# Side-chain replacements in a minibinder for an Acinetobacter carbohydrate porin

The binder covered a broad, strand-rich surface of an Acinetobacter carbohydrate porin. This 83-residue minibinder paired its first strand with the target's last strand and its third with the target's first, while its two helices lay against the strands between.

Target sequence: TVSQWGARVKQQLNPEVAVQVGVYEFNPDNGNGKAEGQGWSLDTDHADGVTIPAEVVWTPKSLINGLPGSYRVGGMYNTADDIANQKDIATGEGKNRTFAGWLAIEQQLTSTGSGRQGLHSFANFTWHDRDTNKVDNSQQIGVKYIGLVDSQPNDILGLAVNRVHVNDRFADSRPSFDASAEYNIELNYSYNATKWLMLRPNLQYVINPGSSNQVDNALVLGLTTRVIF

Starting binder, the first running best: GKKKTLEITPFLYLEKDGVLLIIEIRLADEETGIELDMFFFFRRGRRPRPIARPVSALEQQEDAMAAALFQQALQKYQDALDQ

Here is the predicted structure of the unmutated complex.
Amino acid sequence: TVSQWGARVKQQLNPEVAVQVGVYEFNPDNGNGKAEGQGWSLDTDHADGVTIPAEVVWTPKSLINGLPGSYRVGGMYNTADDIANQKDIATGEGKNRTFAGWLAIEQQLTSTGSGRQGLHSFANFTWHDRDTNKVDNSQQIGVKYIGLVDSQPNDILGLAVNRVHVNDRFADSRPSFDASAEYNIELNYSYNATKWLMLRPNLQYVINPGSSNQVDNALVLGLTTRVIF
Amino acid sequence: GKKKTLEITPFLYLEKDGVLLIIEIRLADEETGIELDMFFFFRRGRRPRPIARPVSALEQQEDAMAAALFQQALQKYQDALDQ
Repeated sequence: TVSQWGARVKQQLNPEVAVQVGVYEFNPDNGNGKAEGQGWSLDTDHADGVTIPAEVVWTPKSLINGLPGSYRVGGMYNTADDIANQKDIATGEGKNRTFAGWLAIEQQLTSTGSGRQGLHSFANFTWHDRDTNKVDNSQQIGVKYIGLVDSQPNDILGLAVNRVHVNDRFADSRPSFDASAEYNIELNYSYNATKWLMLRPNLQYVINPGSSNQVDNALVLGLTTRVIF
Repeated sequence: GKKKTLEITPFLYLEKDGVLLIIEIRLADEETGIELDMFFFFRRGRRPRPIARPVSALEQQEDAMAAALFQQALQKYQDALDQ
């Protein structure tokens, strides 16, 4: 069993802009066989570094077609070093940091008369430090429809495709890898069962897992449960 | 008053030779803007070898920071298994 914990704070700067900053444990001993018995813990005695993420969120109330959107840009910096198994993915050389960045875009395209009901499109982009990561970039593009069922105006139907690019530096150093990307098709539905309970079953089909010619396609089942109190 | 939420998300990653269960737990307080996140990974059978994140693209759109943190945790877990 492996675990990782942390906390973050979001601060609204004005009606359309917010910032978010966090601090998260990065402890590889939670993730290897040597520390197997320490899986769930808030104890940082074995922590070898931290991850510090930050994000700016812009939520214009009227943009395309006079409709709202959400535009996020952020990044994170990880301070772990070679004691924490932070190493160059190709050479094994010790490293003392890693980082990532992201851009996440959502725009409402149509409205069915109230709130956020209607068709939305979204795209997500992520980049990772190519020294220390098996994945160097990824993209997701999708649509969601809010309020498909009239009696459930906040329910969301979602459909997306995902692409994950395997770092060439990782793939070139390993003879069993000969593909450049992994793909994923996702379908989900957010069902608001009551005012305080939402259930979101999720189904994903992964094509070319790990960009490896030795691994069959995979199925992912998910279920998000949100309780509001 | 301001809302508090608890989200629990199990992802079950199914392969021919193995299963990976991932559990994310998030507790958020809208009034303070503070959120706590935890990730758990359990496996059975031969090690699944996805490099991709099984995190929902919709959930990433809703919370890009959480999705990025999840990907880091998943990759670290996979790196530990490769040793």

All structures and effects on binding described here were computed, not measured.

## 1. Position 55

When introduced into this binder, V to E at position 55 was predicted to impair binding. This loop valine had grazed target Q204, and glutamate also brushed target E186. Like-charge repulsion may have contributed, and the replacement was dropped.

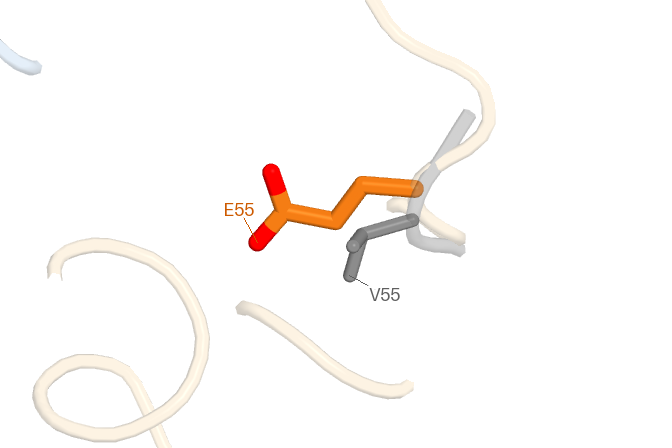
V to E at position 55, with no target residue near enough to draw; close-ups show old side chains gray, new ones orange and target residues blue. Dashes in these pictures mark polar contacts in a single prediction; some don't hold up in repeat predictions, and the text doesn't count them.

## 2. Position 59

Applied to the running best, E to Q at position 59 favored predicted binding and was kept. In the first helix, glutamate had formed a salt bridge with target R200 and a hydrogen bond to target T224; glutamine only skimmed both. Binder Q71 and Q72 gained contacts with target H128 and Q4, respectively, but the contacts did not clearly explain the improvement.

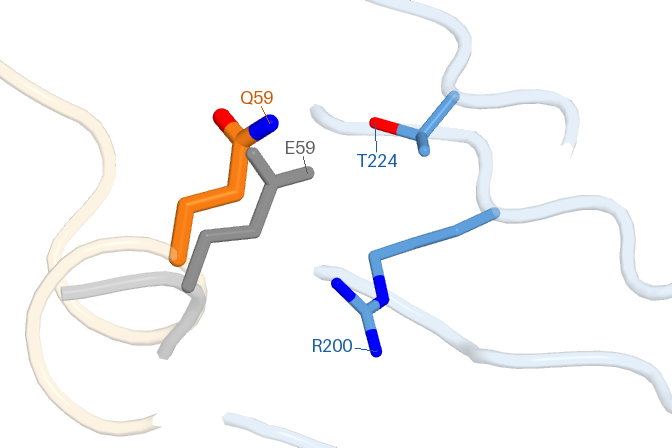
E to Q at position 59, with target R200 and T224.

## 3. Position 12

With L to I at position 12, the binder was expected to bind more loosely, so leucine stayed. Both residues made the first strand's backbone hydrogen bond with target L221. Nearby, binder L14 lost its packing against target L219, perhaps because isoleucine's branching disturbed the fit.

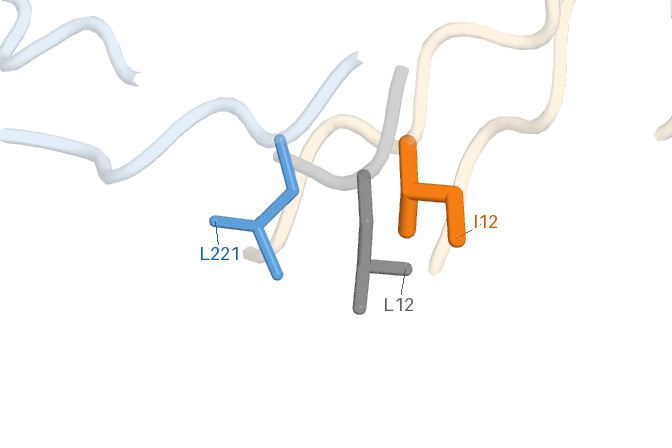
L to I at position 12, with target L221.

## 4. Positions 12, 53 and 79

Introduced together, L to K at position 12, R to L at position 53 and D to W at position 79 severely impaired predicted binding and were dropped. Lysine kept the backbone bond with target L221, and loop position 53 remained marginal. In the second helix, tryptophan traded a salt bridge with target K134 for packing on target I89, F170 and R174. No single replacement could be blamed.

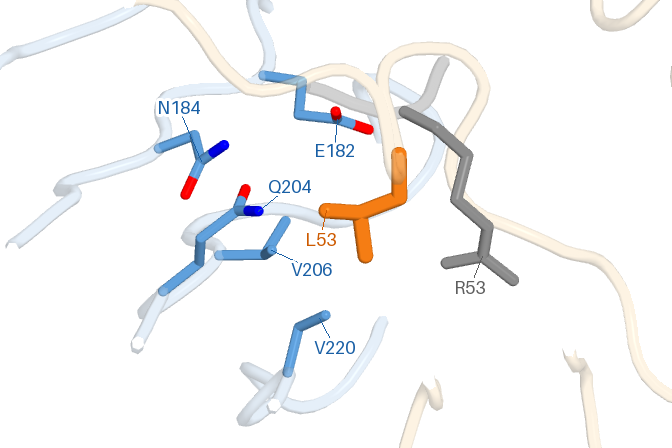
R to L at position 53, with target E182, N184 and Q204.

## 5. Position 41

Applied to the running best, F to M at position 41 disfavored predicted binding, so phenylalanine stayed. Both third-strand residues packed against target V2, and methionine added a backbone hydrogen bond there. A rigid ring may have suited this spot better than a flexible chain.

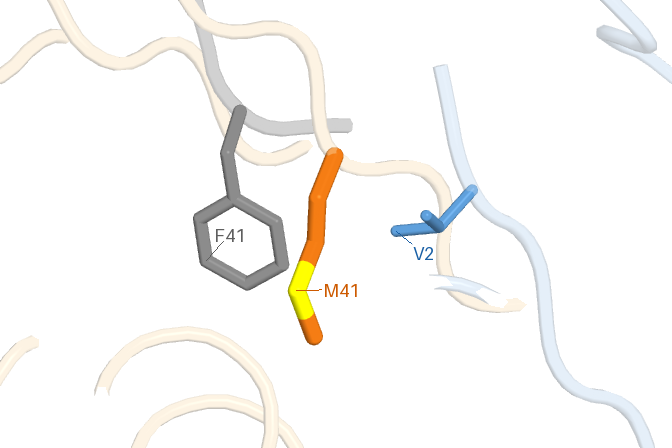
F to M at position 41, with target V2.

## 6. Position 6

The candidate with L to A at position 6 was modelled to bind more loosely and was set aside. The first strand's backbone bond with target V227 survived, suggesting that leucine's nonpolar bulk contributed something beyond strand pairing.

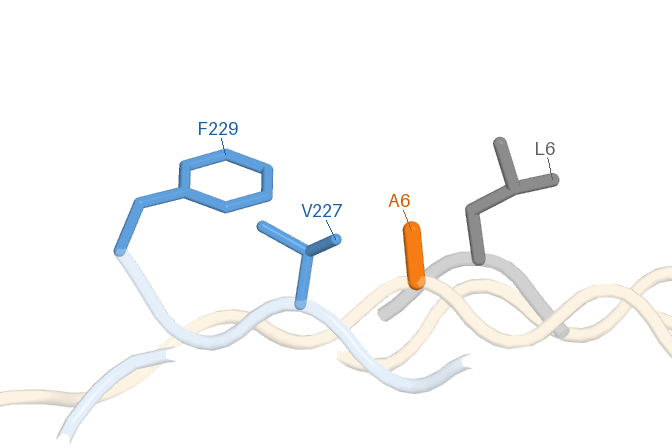
L to A at position 6, with target V227 and F229.

## 7. Positions 8, 39 and 55

Introduced together, I to E at position 8, F to L at position 39 and V to T at position 55 sharply impaired computed binding and were discarded. Glutamate kept the backbone bond with target T225, while the other positions made only glancing contacts. Charge on a largely nonpolar strand was a plausible cost, though it was not tested alone.

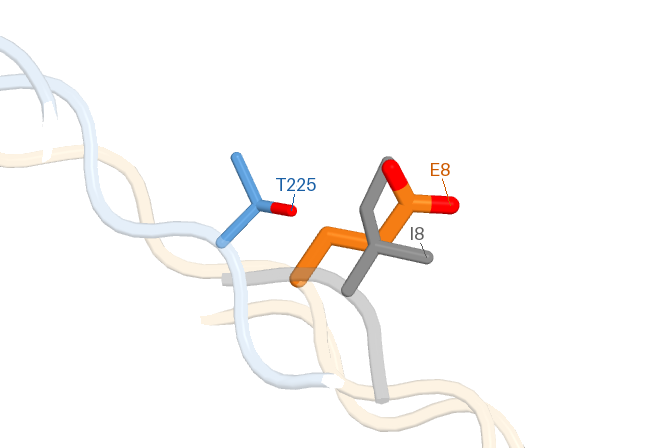
I to E at position 8, with target T225.

## 8. Positions 34, 58 and 75

Applied to the running best, I to V at position 34, L to H at position 58 and Q to H at position 75 disfavored predicted binding and were dropped. Position 34 stayed peripheral. Binder H58 retained packing on target N188 and R200, reached K144 and hydrogen-bonded to R200. Binder H75 lost glutamine's hydrogen bonds to the backbone of target T132 and K134, possibly outweighing those additions.

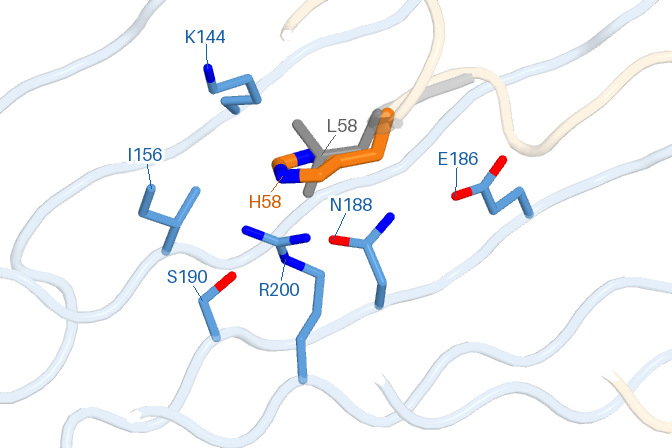
L to H at position 58, with target K144, N188 and R200.

## 9. Position 57

With A to I at position 57, the binder was predicted to bind far more loosely, so alanine stayed. This first-helix residue had nestled against target F122 and Q140, its backbone bonded to target N124 and E186. Isoleucine added packing on target A160 and E186 but lost the N124 bond, suggesting crowding.

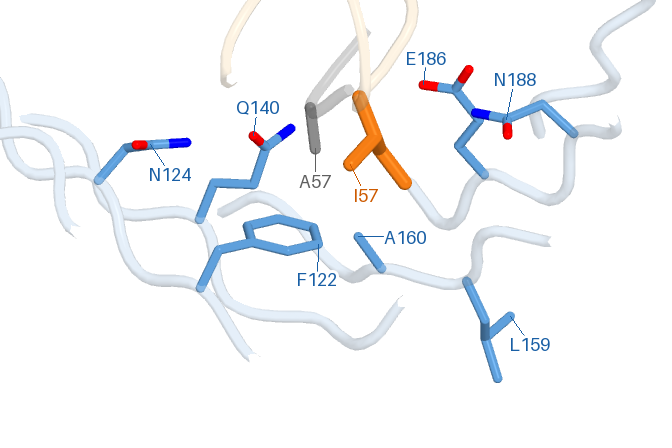
A to I at position 57, with target F122, N124, Q140, A160 and E186.

## 10. Positions 38, 60 and 65

Introduced together, M to R at position 38, Q to L at position 60 and M to P at position 65 impaired predicted binding and were discarded. The binder shifted, and none of the new residues held a lasting contact. Binder Q60 had engaged target N124 and Q140, while binder M65 had lain against a wide patch including target P53, A54 and W102. Proline, lacking a backbone NH, may also have distorted the second helix.

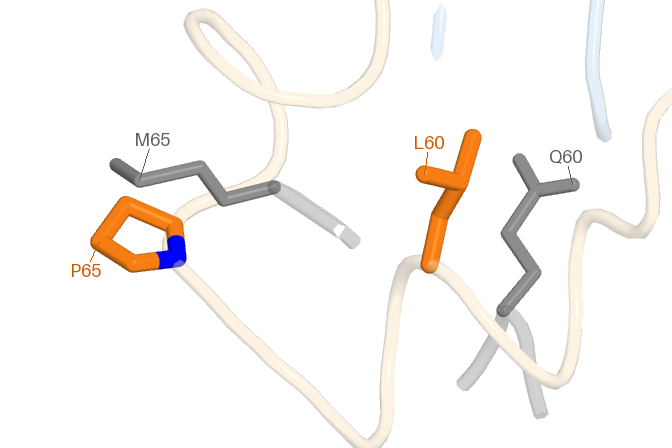
M to P at position 65 and Q to L at position 60, with the old binder overlaid on the new pose and no target residue near enough to draw.

## 11. Position 73

Applied to the running best, A to L at position 73 strongly disfavored predicted binding and was dropped. This second-helix alanine had just reached target V2 and Q4, whereas leucine pressed against Q4. The larger side chain may have been too bulky beside the target's first strand.

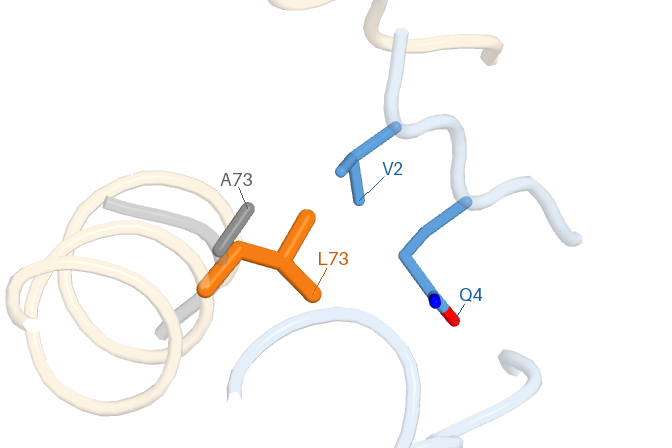
A to L at position 73, with target V2 and Q4.

## 12. Positions 57, 58 and 80

With A to Q at position 57, L to Q at position 58 and A to H at position 80, the binder was expected to bind more loosely, and none was kept. Binder Q57 gained a hydrogen bond to target Q140 but, like isoleucine, lost the N124 bond, again hinting at crowding. Binder Q58 exchanged target N188 for I156, and binder H80 swapped packing on target N30 for a hydrogen bond to D29. Their effects could not be separated.

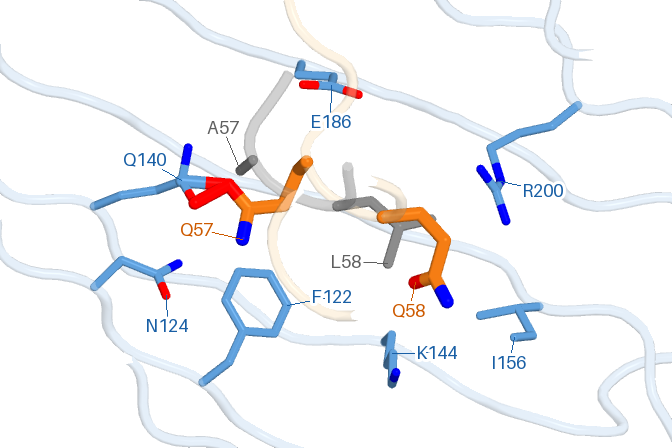
A to Q at position 57 and L to Q at position 58, with target F122, Q140, I156 and R200.

## 13. Position 40

When introduced into this binder, F to R at position 40 impaired computed binding, so phenylalanine stayed. Its ring had packed from the third strand against target W40, which arginine merely brushed. Losing that aromatic contact probably explained the decline.

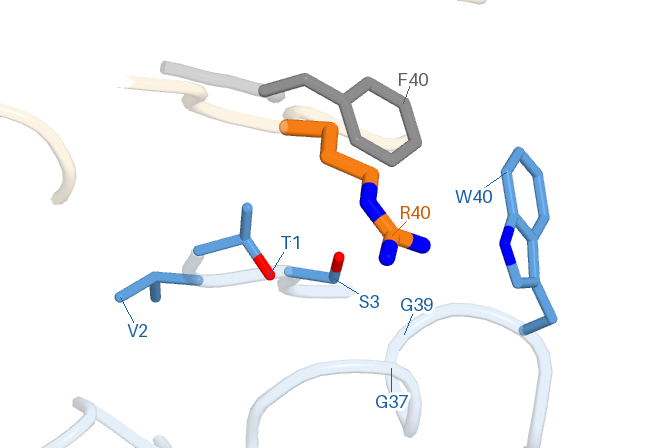
F to R at position 40, with target S3, G39 and W40.

## 14. Position 76

Applied to the running best, K to Q at position 76 favored predicted binding and was carried forward. Both second-helix residues packed on target F26, but glutamine also hydrogen-bonded to the backbone of target N27. A neutral amide may have suited this aromatic neighborhood better than a charge.

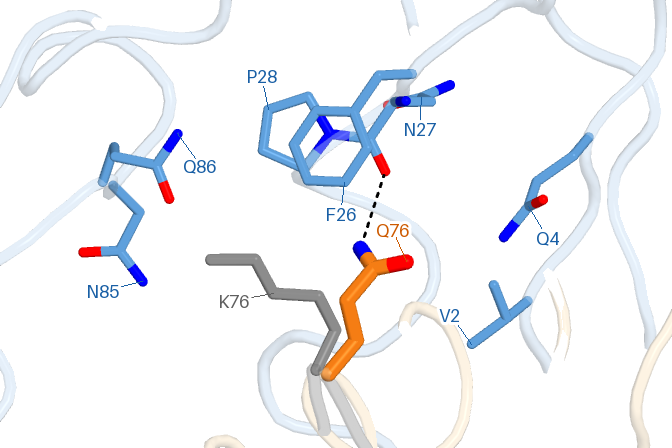
K to Q at position 76, with target F26 and N27.

## 15. Positions 37, 50 and 58

With D to L at position 37, P to N at position 50 and L to M at position 58, the binder was predicted to bind more tightly and became the running best. Binder L37 kept the backbone bond with target Q4 and added packing on target Y24. Binder N50 reached target V215, where proline had held no stable contact. Binder M58 extended leucine's packing to target K144. Better surface coverage may have helped, but no replacement could be credited alone.

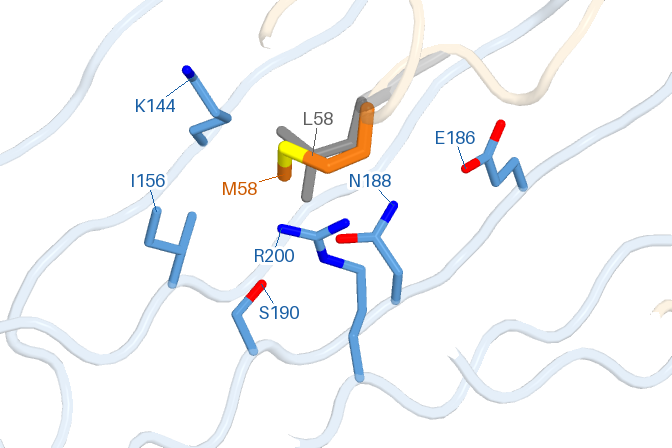
L to M at position 58, with target K144, N188 and R200.

## 16. Position 36

When introduced into this binder, L to R at position 36 greatly impaired predicted binding and was dropped. This third-strand leucine had rested on target W5. Arginine instead hydrogen-bonded to target S3, and the binder shifted, suggesting that a polar bond was a poor substitute for nonpolar packing.

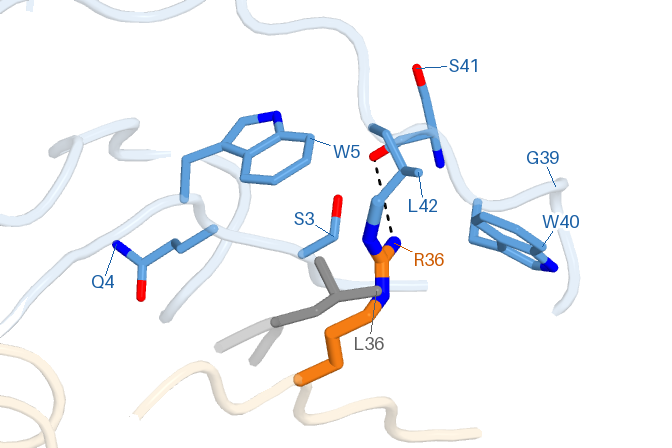
L to R at position 36, with target S3 and W5.

## 17. Position 36

Applied to the running best, L to K at position 36 strongly disfavored predicted binding, so leucine stayed. Lysine also bonded to target S3 but preserved the packing on W5. Taken with arginine, this pointed to positive charge as the likely problem.

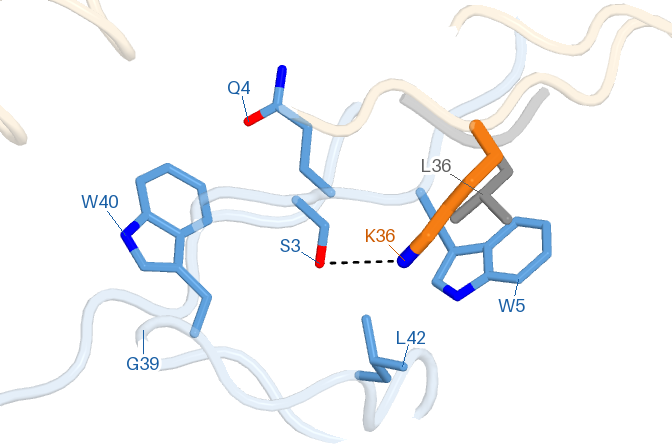
L to K at position 36, with target S3 and W5.

## 18. Positions 5, 15 and 38

With T to I at position 5, E to Q at position 15 and M to K at position 38, the binder was modelled to bind far more loosely, and none was kept. Binder I5 still packed on target R226, and binder Q15 gained contacts with target D216 and A218. Binder K38 lost methionine's packing on target W40. The binder shifted, as in the earlier candidate with a positive charge there, although neither isolated that replacement.

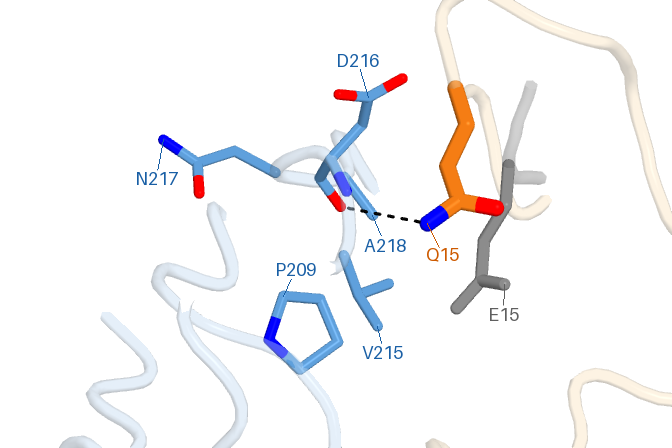
E to Q at position 15, with target D216, N217 and A218 and the old binder overlaid on the new pose.

## What the target wants from a binder

The overall best was candidate 15, combining L37, N50, M58, Q59 and Q76. Its predicted binding was far better than the starting binder's, and its modelled interface was confident.

Final binder: GKKKTLEITPFLYLEKDGVLLIIEIRLADEETGIELLMFFFFRRGRRPRNIARPVSAMQQQEDAMAAALFQQALQQYQDALDQ

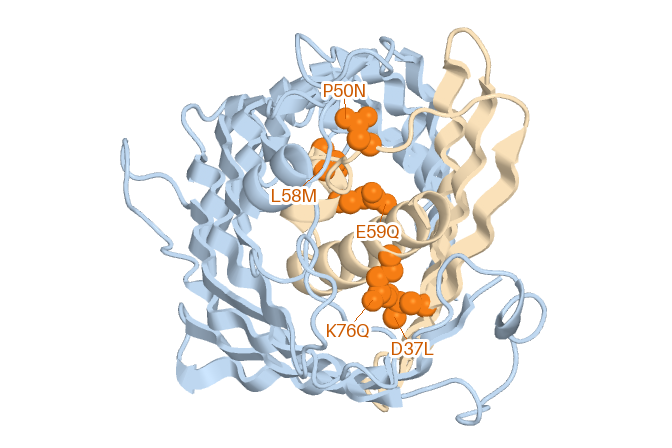
The final complex, with the target pale blue, the binder pale orange and side chains differing from the start as orange spheres.

The predictions favored backbone pairing along both target edges, through binder positions 4–14 and 33–39, with leucine at 6, 12 and 36 and phenylalanine at 40 and 41. In the helices, they favored small alanines at 57 and 73 and neutral glutamines at 59 and 76. Leucine at 37, asparagine at 50 and methionine at 58 were favored as a set.

The final model also relied on contacts never tested alone: binder M65 lay across the patch around target W102, binder E7 and E62 formed salt bridges with target R226, and binder E35 and D63 did so with target R8.

The predictions argued against positive charge near target W5 and W40, glutamate at binder position 55, and extra bulk at binder positions 57 and 73, even where it added contacts.